# Editing a minibinder against the phosphohistidine phosphatase SixA

The target was SixA from Hydrogenophilaceae: MTTVIDLLLWRHAEAEAGFDDDLARPLTPEGHTQAKRVAHWLQRHAPKNLALLASPARRAQETLQHFAAHFTTEPAIAPGSPVSRVLDVLGWPAPQRSLLLVGHQPGIGQTAAYLLTESPLPWAFPRASLWWFRVRPFHPRPVQLRAVIHPDLAE

We started from this 68-residue minibinder: MSEDEETKILFYDSESPEEVAAAHAMIKAGIDFVLAKGGKYSMDVGQEPDKENPDRVRLKVTLSKLKQ

Backbone model:
């Protein structure tokens, strides 16, 4: 029985403004560059056997597409979803599988805070950055923040 | 010889908003440190009830340098 679970939280990269349909907003050219840099880091460092989930928002879909051709669209992490819905997707507090999700502020920052403090504090979570948690429920220190990757530092 | 590892322990009253805020600030300081180091450190967080005083929580935060 493996007790180590990897949870990777990735905020979508910079997206275009000025769309009537918020879910249709694509990444900017800079957003694509950001996502590509983090994706390149992930190709070299990410743990194996991750379930890959993206919000239905185009900006999240396009972010994850830089890392993988195939992934699941998860409506529960759409823009505006409450932190409780994101925690349910993670299976928190007893996650059963390793996963990477691409989601949105403010929920993704609140989720990161909750994993570490058990409070959904409104922590800053920069666009395109990725926070990697390792969870060992029966370990004396069950939650490890393994890495925080920002696109400017992903080289 | 654990110079690449740093541990802080804080006991706090989970019913005191001021002490809870201090515990969260200690965790946040660790986050800020890891962010500034560009993924070269990890942070382990553990919280458990104090056995001798169950209204108190023992928070342990360890920062460890990654060997990559």
């Amino acid at each position: 029985m493996t007790t180590v679970i990897d949870l990777l939280l990735w905020r979508h990269a910079e997206a275009e403004a000025g769309f009537d349909d918020d879910l249709a907003r694509p990444l900017t050219p800079e957003g694509h560059t950001q996502a590509k840099r983090v994706a390149h880091w992930l190709q070299r460092h990410a743990p194996k056997n991750l379930a890959l989930l993206a919000s239905p928002a185009r900006r999240a879909q396009e972010t994850l597409q830089h890392f993988a051709a195939h992934f699941t669209t998860e409506p529960a992490i759409a823009p505006g979803s409450p932190v409780s819905r994101v925690l349910d997707v993670l299976g928190w507090p007893a996650p059963q599988r390793s996963l990477l999700l691409v989601g949105h502020q403010p929920g993704i920052g609140q989720t990161a805070a909750y994993l570490l403090t058990e409070s959904p504090l409104p922590w800053a979570f920069p666009r395109a950055s990725l926070w990697w948690f390792r969870v060992r429920p029966f370990h004396p220190r069950p939650v490890q923040l393994r890495a925080v990757i920002h696109p400017d530092l992903a080289e | 010889m654990s110079e690449d590892e740093e541990t802080k322990i804080l006991f706090y009253d989970s019913e005191s908003p001021e002490e809870v805020a201090a515990a969260h600030a200690m965790i946040k300081a660790g986050i800020d440190f890891v962010l500034a180091k560009g993924g070269k450190y990890s942070m382990d967080v553990g919280q458990e009830p104090d056995k001798e005083n169950p209204d108190r929580v023992r928070l342990k935060v360890t920062l460890s340098k990654l060997k990559q």

Let's get our bearings on the target. The site ran along a strand from V143 to I149. Around it lay the nonpolar side chains of L116, L121, W123 and W131, the polar T117, the acidic E118 and the basic R136 and R141.

The structures, like the effect of each edit, were inferred by computation rather than measured. Each variant was made from the best design so far, which we'll call the parent, and compared with it. The first parent, our starting design, could not be placed reliably on the target.

## 1. H24N

With H24N, in the binder's first helix, predicted binding was essentially unaffected. Neither the histidine nor the asparagine version had a dependable pose, so there were no contacts to compare. The parent stayed.

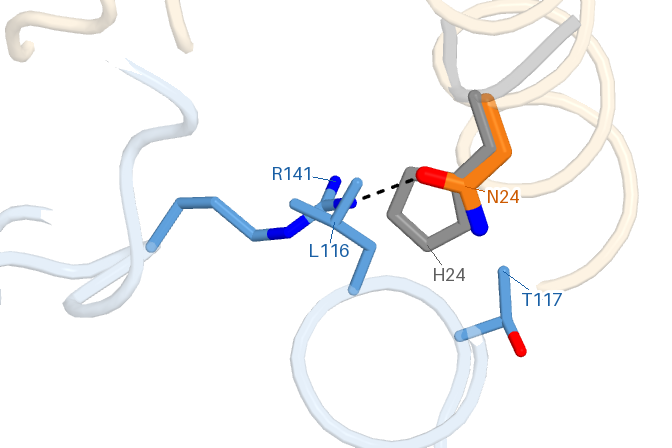
H24N, with the old binder laid onto the new pose, the old side chain in gray, the new one in orange, and target L116, T117 and R141 in blue. Here and below, any dashes link polar atoms that lie close in one sampled model; some don't hold up in repeat predictions, and the text doesn't count them.

## 2. K60E

In silico, K60E, on the binder's third strand, raised affinity for the target. The complex now took a defined shape, with E60 lying against target R141 and forming a salt bridge to it. A lysine there would presumably have put one positive charge beside another, so reversing the charge may have turned repulsion into attraction. K60E was carried forward.

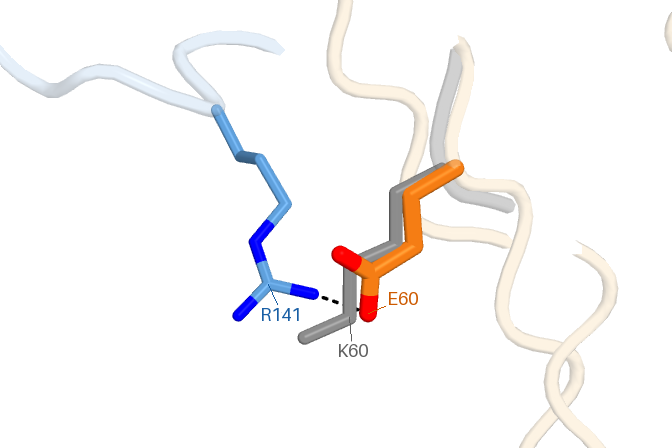
K60E, shown with target R141.

## 3. H24S

Carrying H24S, the binder formed a weaker predicted interaction than its parent did. In this parent, H24 rested against target T117 and L121; with serine, the binder's placement became uncertain. Serine was probably too short to replace the ring. The earlier asparagine had been tried when there was no settled interface to lose. H24 stayed.

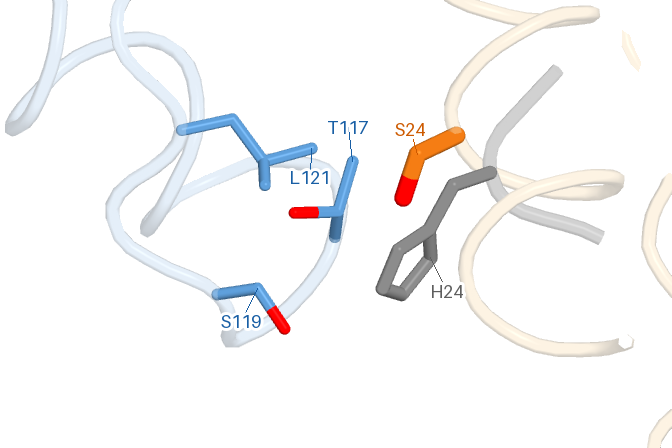
H24S, with target T117, S119 and L121.

## 4. G38S

Next to the parent, the G38S variant was modelled to bind about equally well. This binder loop glycine had only grazed target L153. Serine leaned on that leucine and hydrogen-bonded to the backbone of target H150. Elsewhere, binder I27 met target W123, binder L35 met target P126, and binder G39 made a backbone hydrogen bond with target V148. Notice that these extra contacts brought no clear benefit, and the edit was not kept.

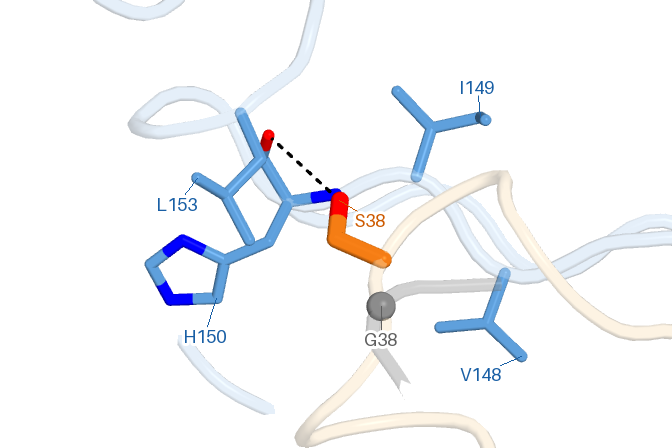
G38S, with target V148, I149, H150 and L153.

## 5. L35W and Y41E

Together, L35W and Y41E were expected to weaken binding. L35, in the binder's first helix, had sat against target V148, while Y41, on its second strand, just brushed target R146. The variant had no reliable pose. Tryptophan may have been too bulky, or glutamate a poor substitute for an aromatic ring, but we could not separate the two. Both were dropped.

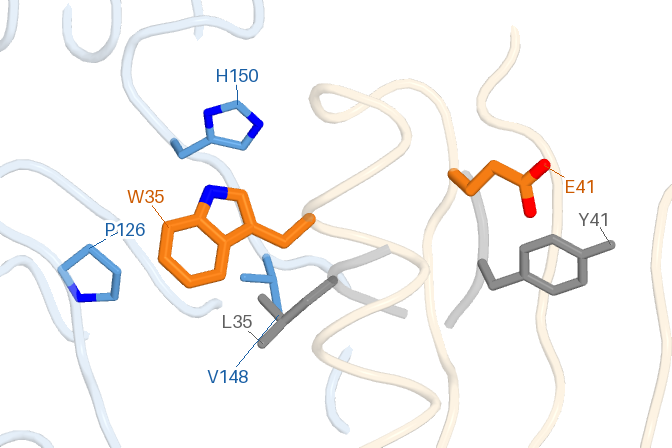
L35W and Y41E, with target P126, V148 and H150.

## 6. Q47H

The computed interaction of the Q47H variant lost strength against the parent. Q47, on the binder's second strand, made only glancing contact with target L116 and T117, yet histidine left the whole pose in doubt. Such light contacts did not readily explain the loss. The parent was unchanged.

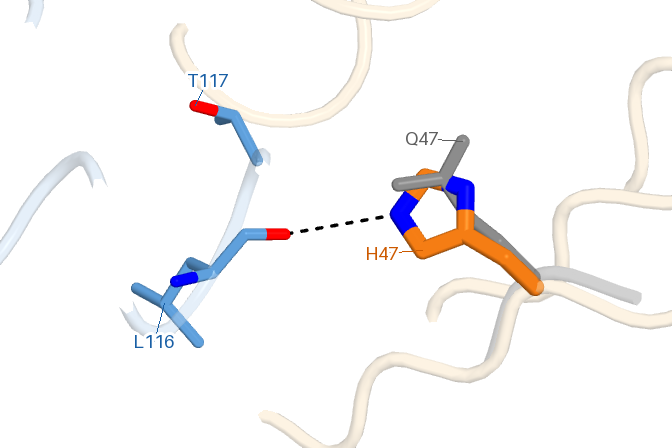
Q47H, with target L116 and T117.

## 7. V34Y and S42M

With V34Y and S42M, predicted binding suffered badly. V34, in the binder's helix, had scarcely reached target V148. S42, on the second strand, had hydrogen-bonded to target Q144 and nestled against it and target R146. Afterwards, no placement could be trusted. Methionine removed a hydroxyl and both edits added bulk, so either could have been responsible. Neither was kept.

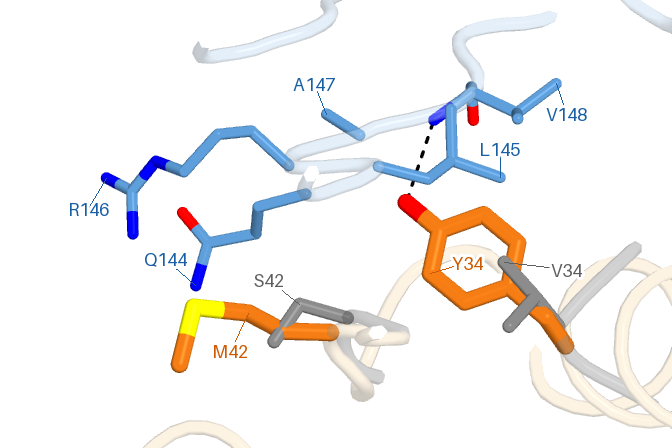
S42M and V34Y, with the target strand from Q144 to V148.

## 8. V45K

In silico, V45K lowered affinity for the target. V45, on the binder's second strand, had two roles: its backbone hydrogen-bonded to that of target V143, and its side chain lay against target L116. With lysine, the pose was no longer well defined. Valine favors strands and suits nonpolar neighbors, whereas a long, charged side chain was probably hard to accommodate here. V45 stayed.

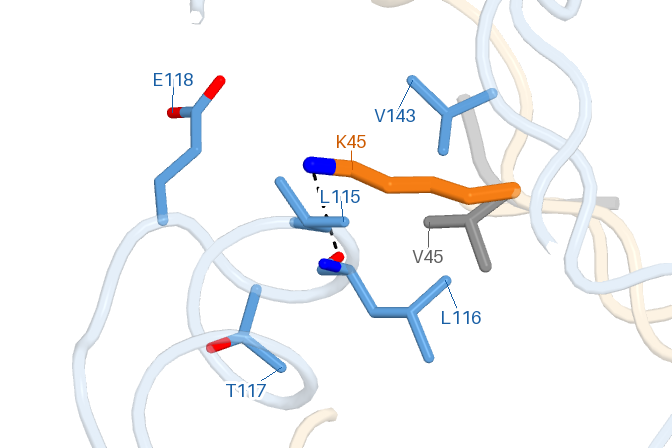
V45K, with target L115, L116, T117, E118 and V143.

## 9. I31V and Q47R

Carrying I31V and Q47R, the binder formed a far stronger predicted interaction than its parent did. In the binder's helix, I31 had contacted target L116, W123 and W131. The smaller valine kept both tryptophans and exchanged L116 for target L145. Binder V34 also reached that leucine, while binder V45 lost touch with target L116.

Now consider binder position 47. Where glutamine had skimmed target L116 and T117, arginine hydrogen-bonded to both their backbones, lay along target T117 and E118, and formed a salt bridge with the latter. Its reach and positive charge seemed well suited to this patch, although the gain belonged to the pair of edits. Both were carried forward.

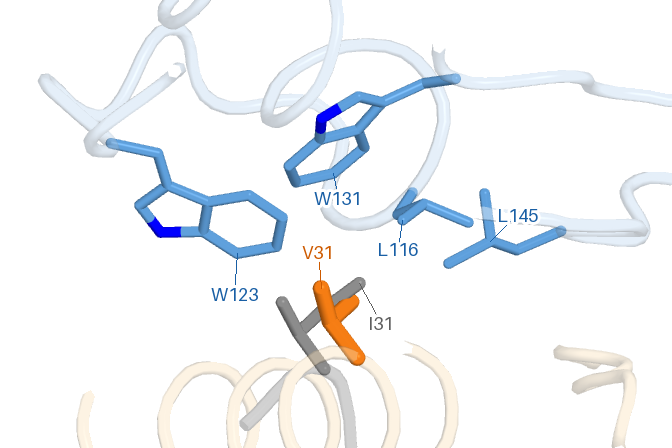
I31V, with target L116, W123, W131 and L145.

## 10. H24R and S42E

Next to the new parent, the variant with H24R and S42E was modelled to bind far worse. Binder R24 touched target T117 and L121, as histidine had. Binder E42 kept the hydrogen bond to target Q144 and even added a salt bridge with target R146. But it no longer packed against the glutamine, and binder V34 came away from target L145. Perhaps close fit mattered more than the added charge pair, though these modest shifts hardly explained so large a loss. Both edits were discarded.

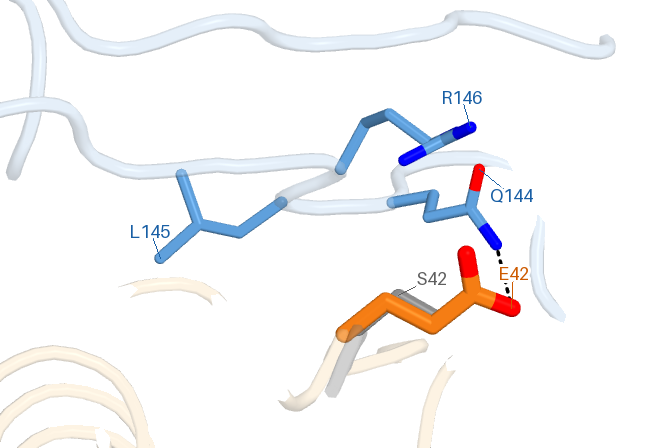
S42E, with target Q144, L145 and R146.

## 11. G39W

G39W was expected to leave binding much as it was. The glycine, in a binder loop, had made marginal contact with target R146. Tryptophan settled against target I149, and binder H24 gained a hydrogen bond to target S119. The loop apparently had room for a large ring but little use for one, and the parent stood.

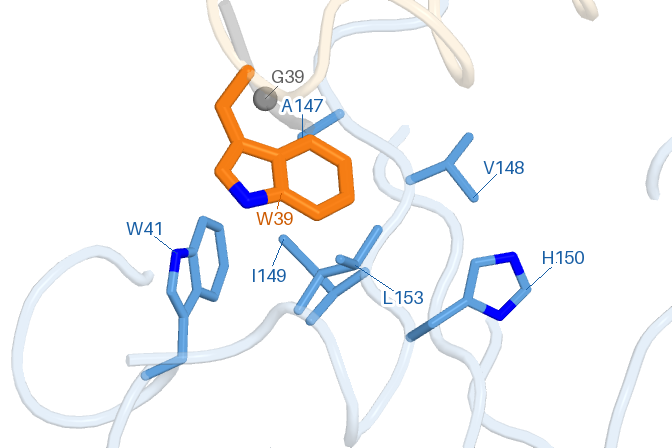
G39W, with target W41, A147, V148, I149, H150 and L153.

## 12. S42T and R47F

With S42T and R47F, the computed interaction lost much of the parent's strength. Binder T42 preserved the hydrogen bond to target Q144 and the contact with target R146, but no longer packed against the glutamine. Binder F47 merely grazed target L116, and arginine's hydrogen bonds and salt bridge were gone. That polar loss was a plausible cause, though threonine may have contributed. Neither edit was kept.

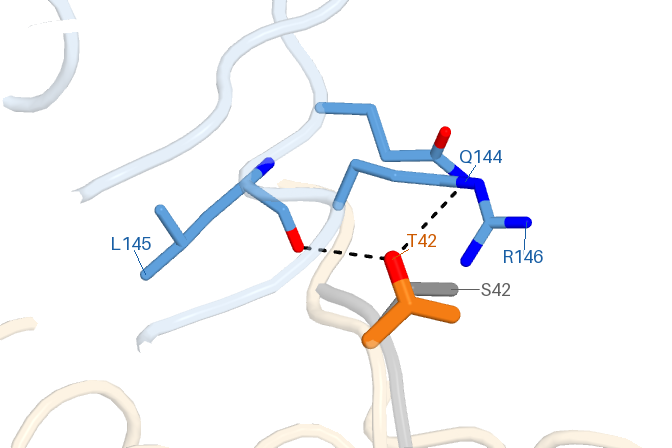
S42T, with target Q144, L145 and R146.

## 13. R47A

In silico, R47A sharply lowered affinity for the target. Arginine had held the backbone of target L116 and T117 and paired with target E118; alanine made no lasting contact at all. Because this edit came alone, it gave us direct evidence that the modelled interface depended on that side chain. R47 stayed.

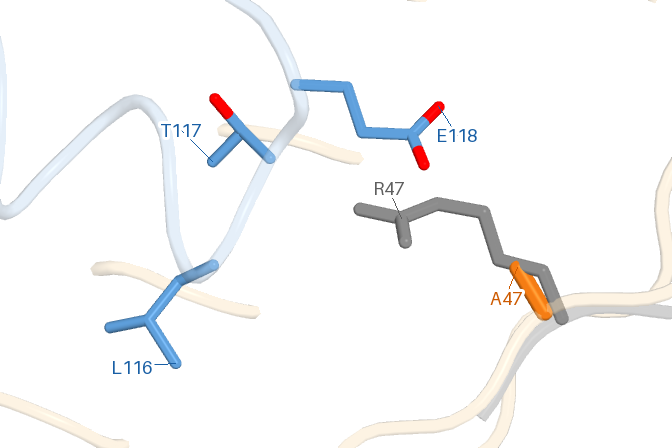
R47A, with target L116, T117 and E118.

## 14. V45F

Carrying V45F, the binder formed a far weaker predicted interaction than its parent did. Phenylalanine pressed against target L116 and V143, but valine's backbone hydrogen bond to the latter disappeared. Binder S42 also lost its hold on target Q144, and a new backbone hydrogen bond between binder G39 and target V148 did not compensate. The ring may have pried the paired strands apart, suggesting that being nonpolar was not enough here. The edit was dropped.

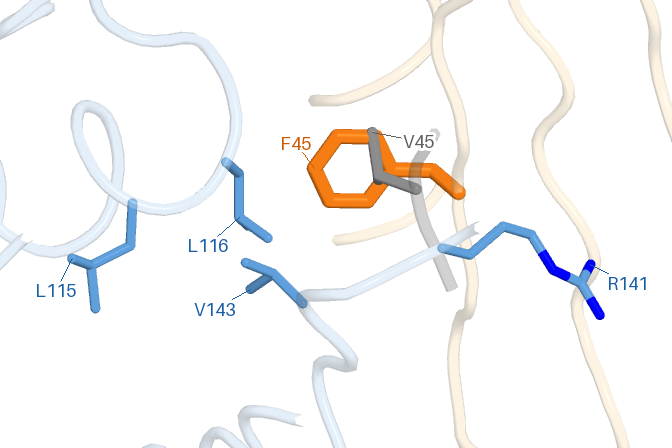
V45F, with target L115, L116, R141 and V143.

## 15. K28Q and R47A

Next to the parent, the variant with K28Q and R47A was modelled to bind far worse. K28, in the binder's helix, had lain against target W123, and binder R47 had engaged target L116, T117 and E118. Without them, no convincing pose emerged. Since R47A alone had been very costly, we learned little about K28Q. The parent stayed.

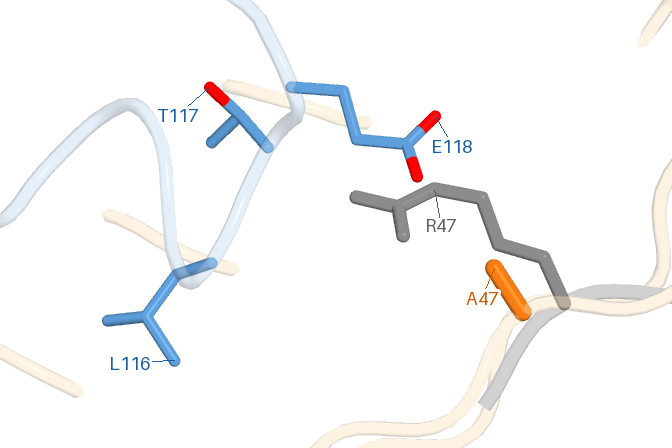
R47A, shown beside target L116, T117 and E118.

## 16. S42D and V45Y

S42D and V45Y together were expected to weaken binding greatly. In the parent, these second-strand residues hydrogen-bonded to target Q144 and V143, respectively; the variant could not be positioned with any certainty. Tyrosine may have crowded the strand pairing as phenylalanine seemed to, but aspartate's share remained unknown. Both were set aside.

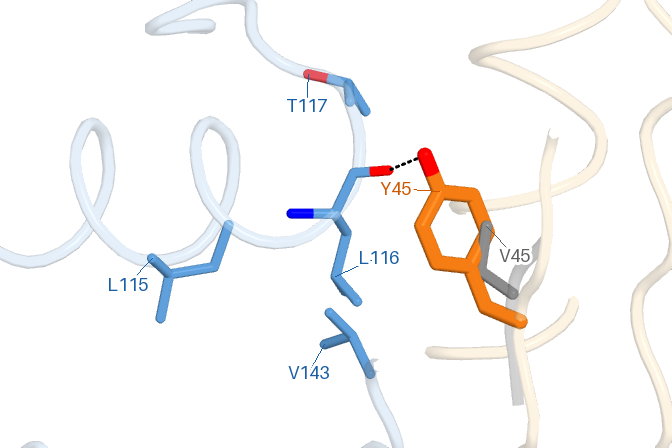
V45Y, with target L115, L116, T117 and V143.

## 17. L35A

The computed interaction of the L35A variant gained strength over the parent. Leucine, in the binder's helix, had touched target V148 and H150, while alanine touched only the valine. The contacts alone did not explain the gain. Alanine is small and favors helices, so it may have let the helix sit more comfortably, which would also fit the loss in the variant containing L35W. L35A was carried forward.

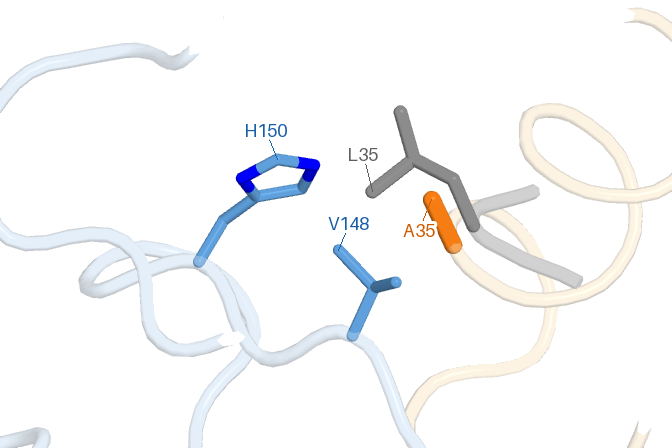
L35A, with target V148 and H150.

## 18. M43I

With M43I, on the binder's second strand, predicted binding was about the same. Isoleucine kept methionine's packing and backbone hydrogen bond with target L145 but gave up target L116, which binder V45 now touched. Binder D44 gained a salt bridge with target R141, while binder V34 lost contact with target A147. These exchanges may have cancelled out, and M43 stayed.

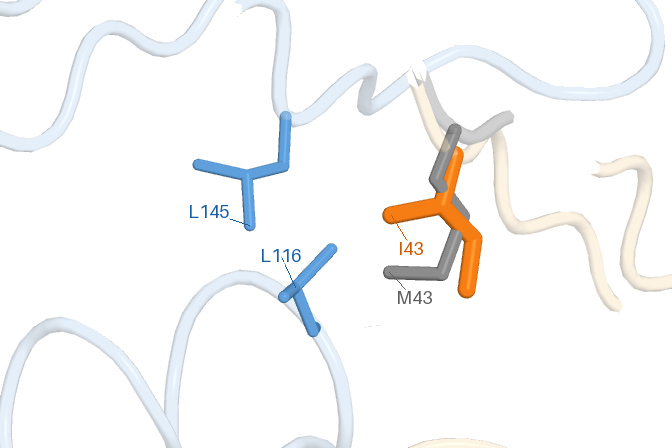
M43I, with target L116 and L145.

## The best design and what the target wanted

The best design was variant 17, which carried I31V, L35A, Q47R and K60E and was predicted to bind far better than the start, in a well-defined pose.

Its sequence was: MSEDEETKILFYDSESPEEVAAAHAMIKAGVDFVAAKGGKYSMDVGREPDKENPDRVRLEVTLSKLKQ

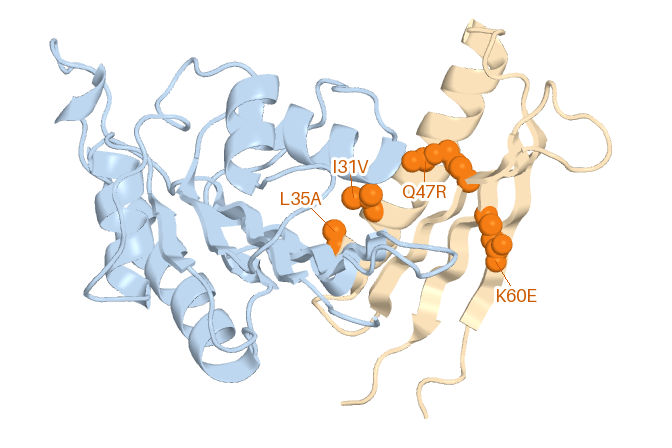
The whole final complex, with the target in pale blue, the binder in pale orange, and side chains that differ from the start as orange spheres.

So what did this target want? First, the predictions favored a binder strand paired with the target's own, through backbone hydrogen bonds from binder M43 and V45 to target L145 and V143. Position 43 accepted methionine or isoleucine, while position 45 did best with compact valine. Alongside them, the small, polar binder S42 hydrogen-bonded to target Q144. Every variant replacing that serine fared much worse, though each carried a second edit.

Second, they favored complementary charges: arginine at binder position 47 for target E118 and the neighboring backbone, and glutamate at position 60 for target R141. Binder D44 also paired with target R136, and binder T62 hydrogen-bonded to target R141, but neither was varied.

Third, they favored a closely fitting helix, with binder H24 against target T117 and L121, binder V31 against target W123, W131 and L145, and a small alanine at binder position 35 against target V148.

The predictions argued against lysine or an aromatic ring at binder position 45, giving up the arginine at 47, lysine at 60, and serine at 24. They offered no clear reward for extra contacts from loop positions 38 and 39.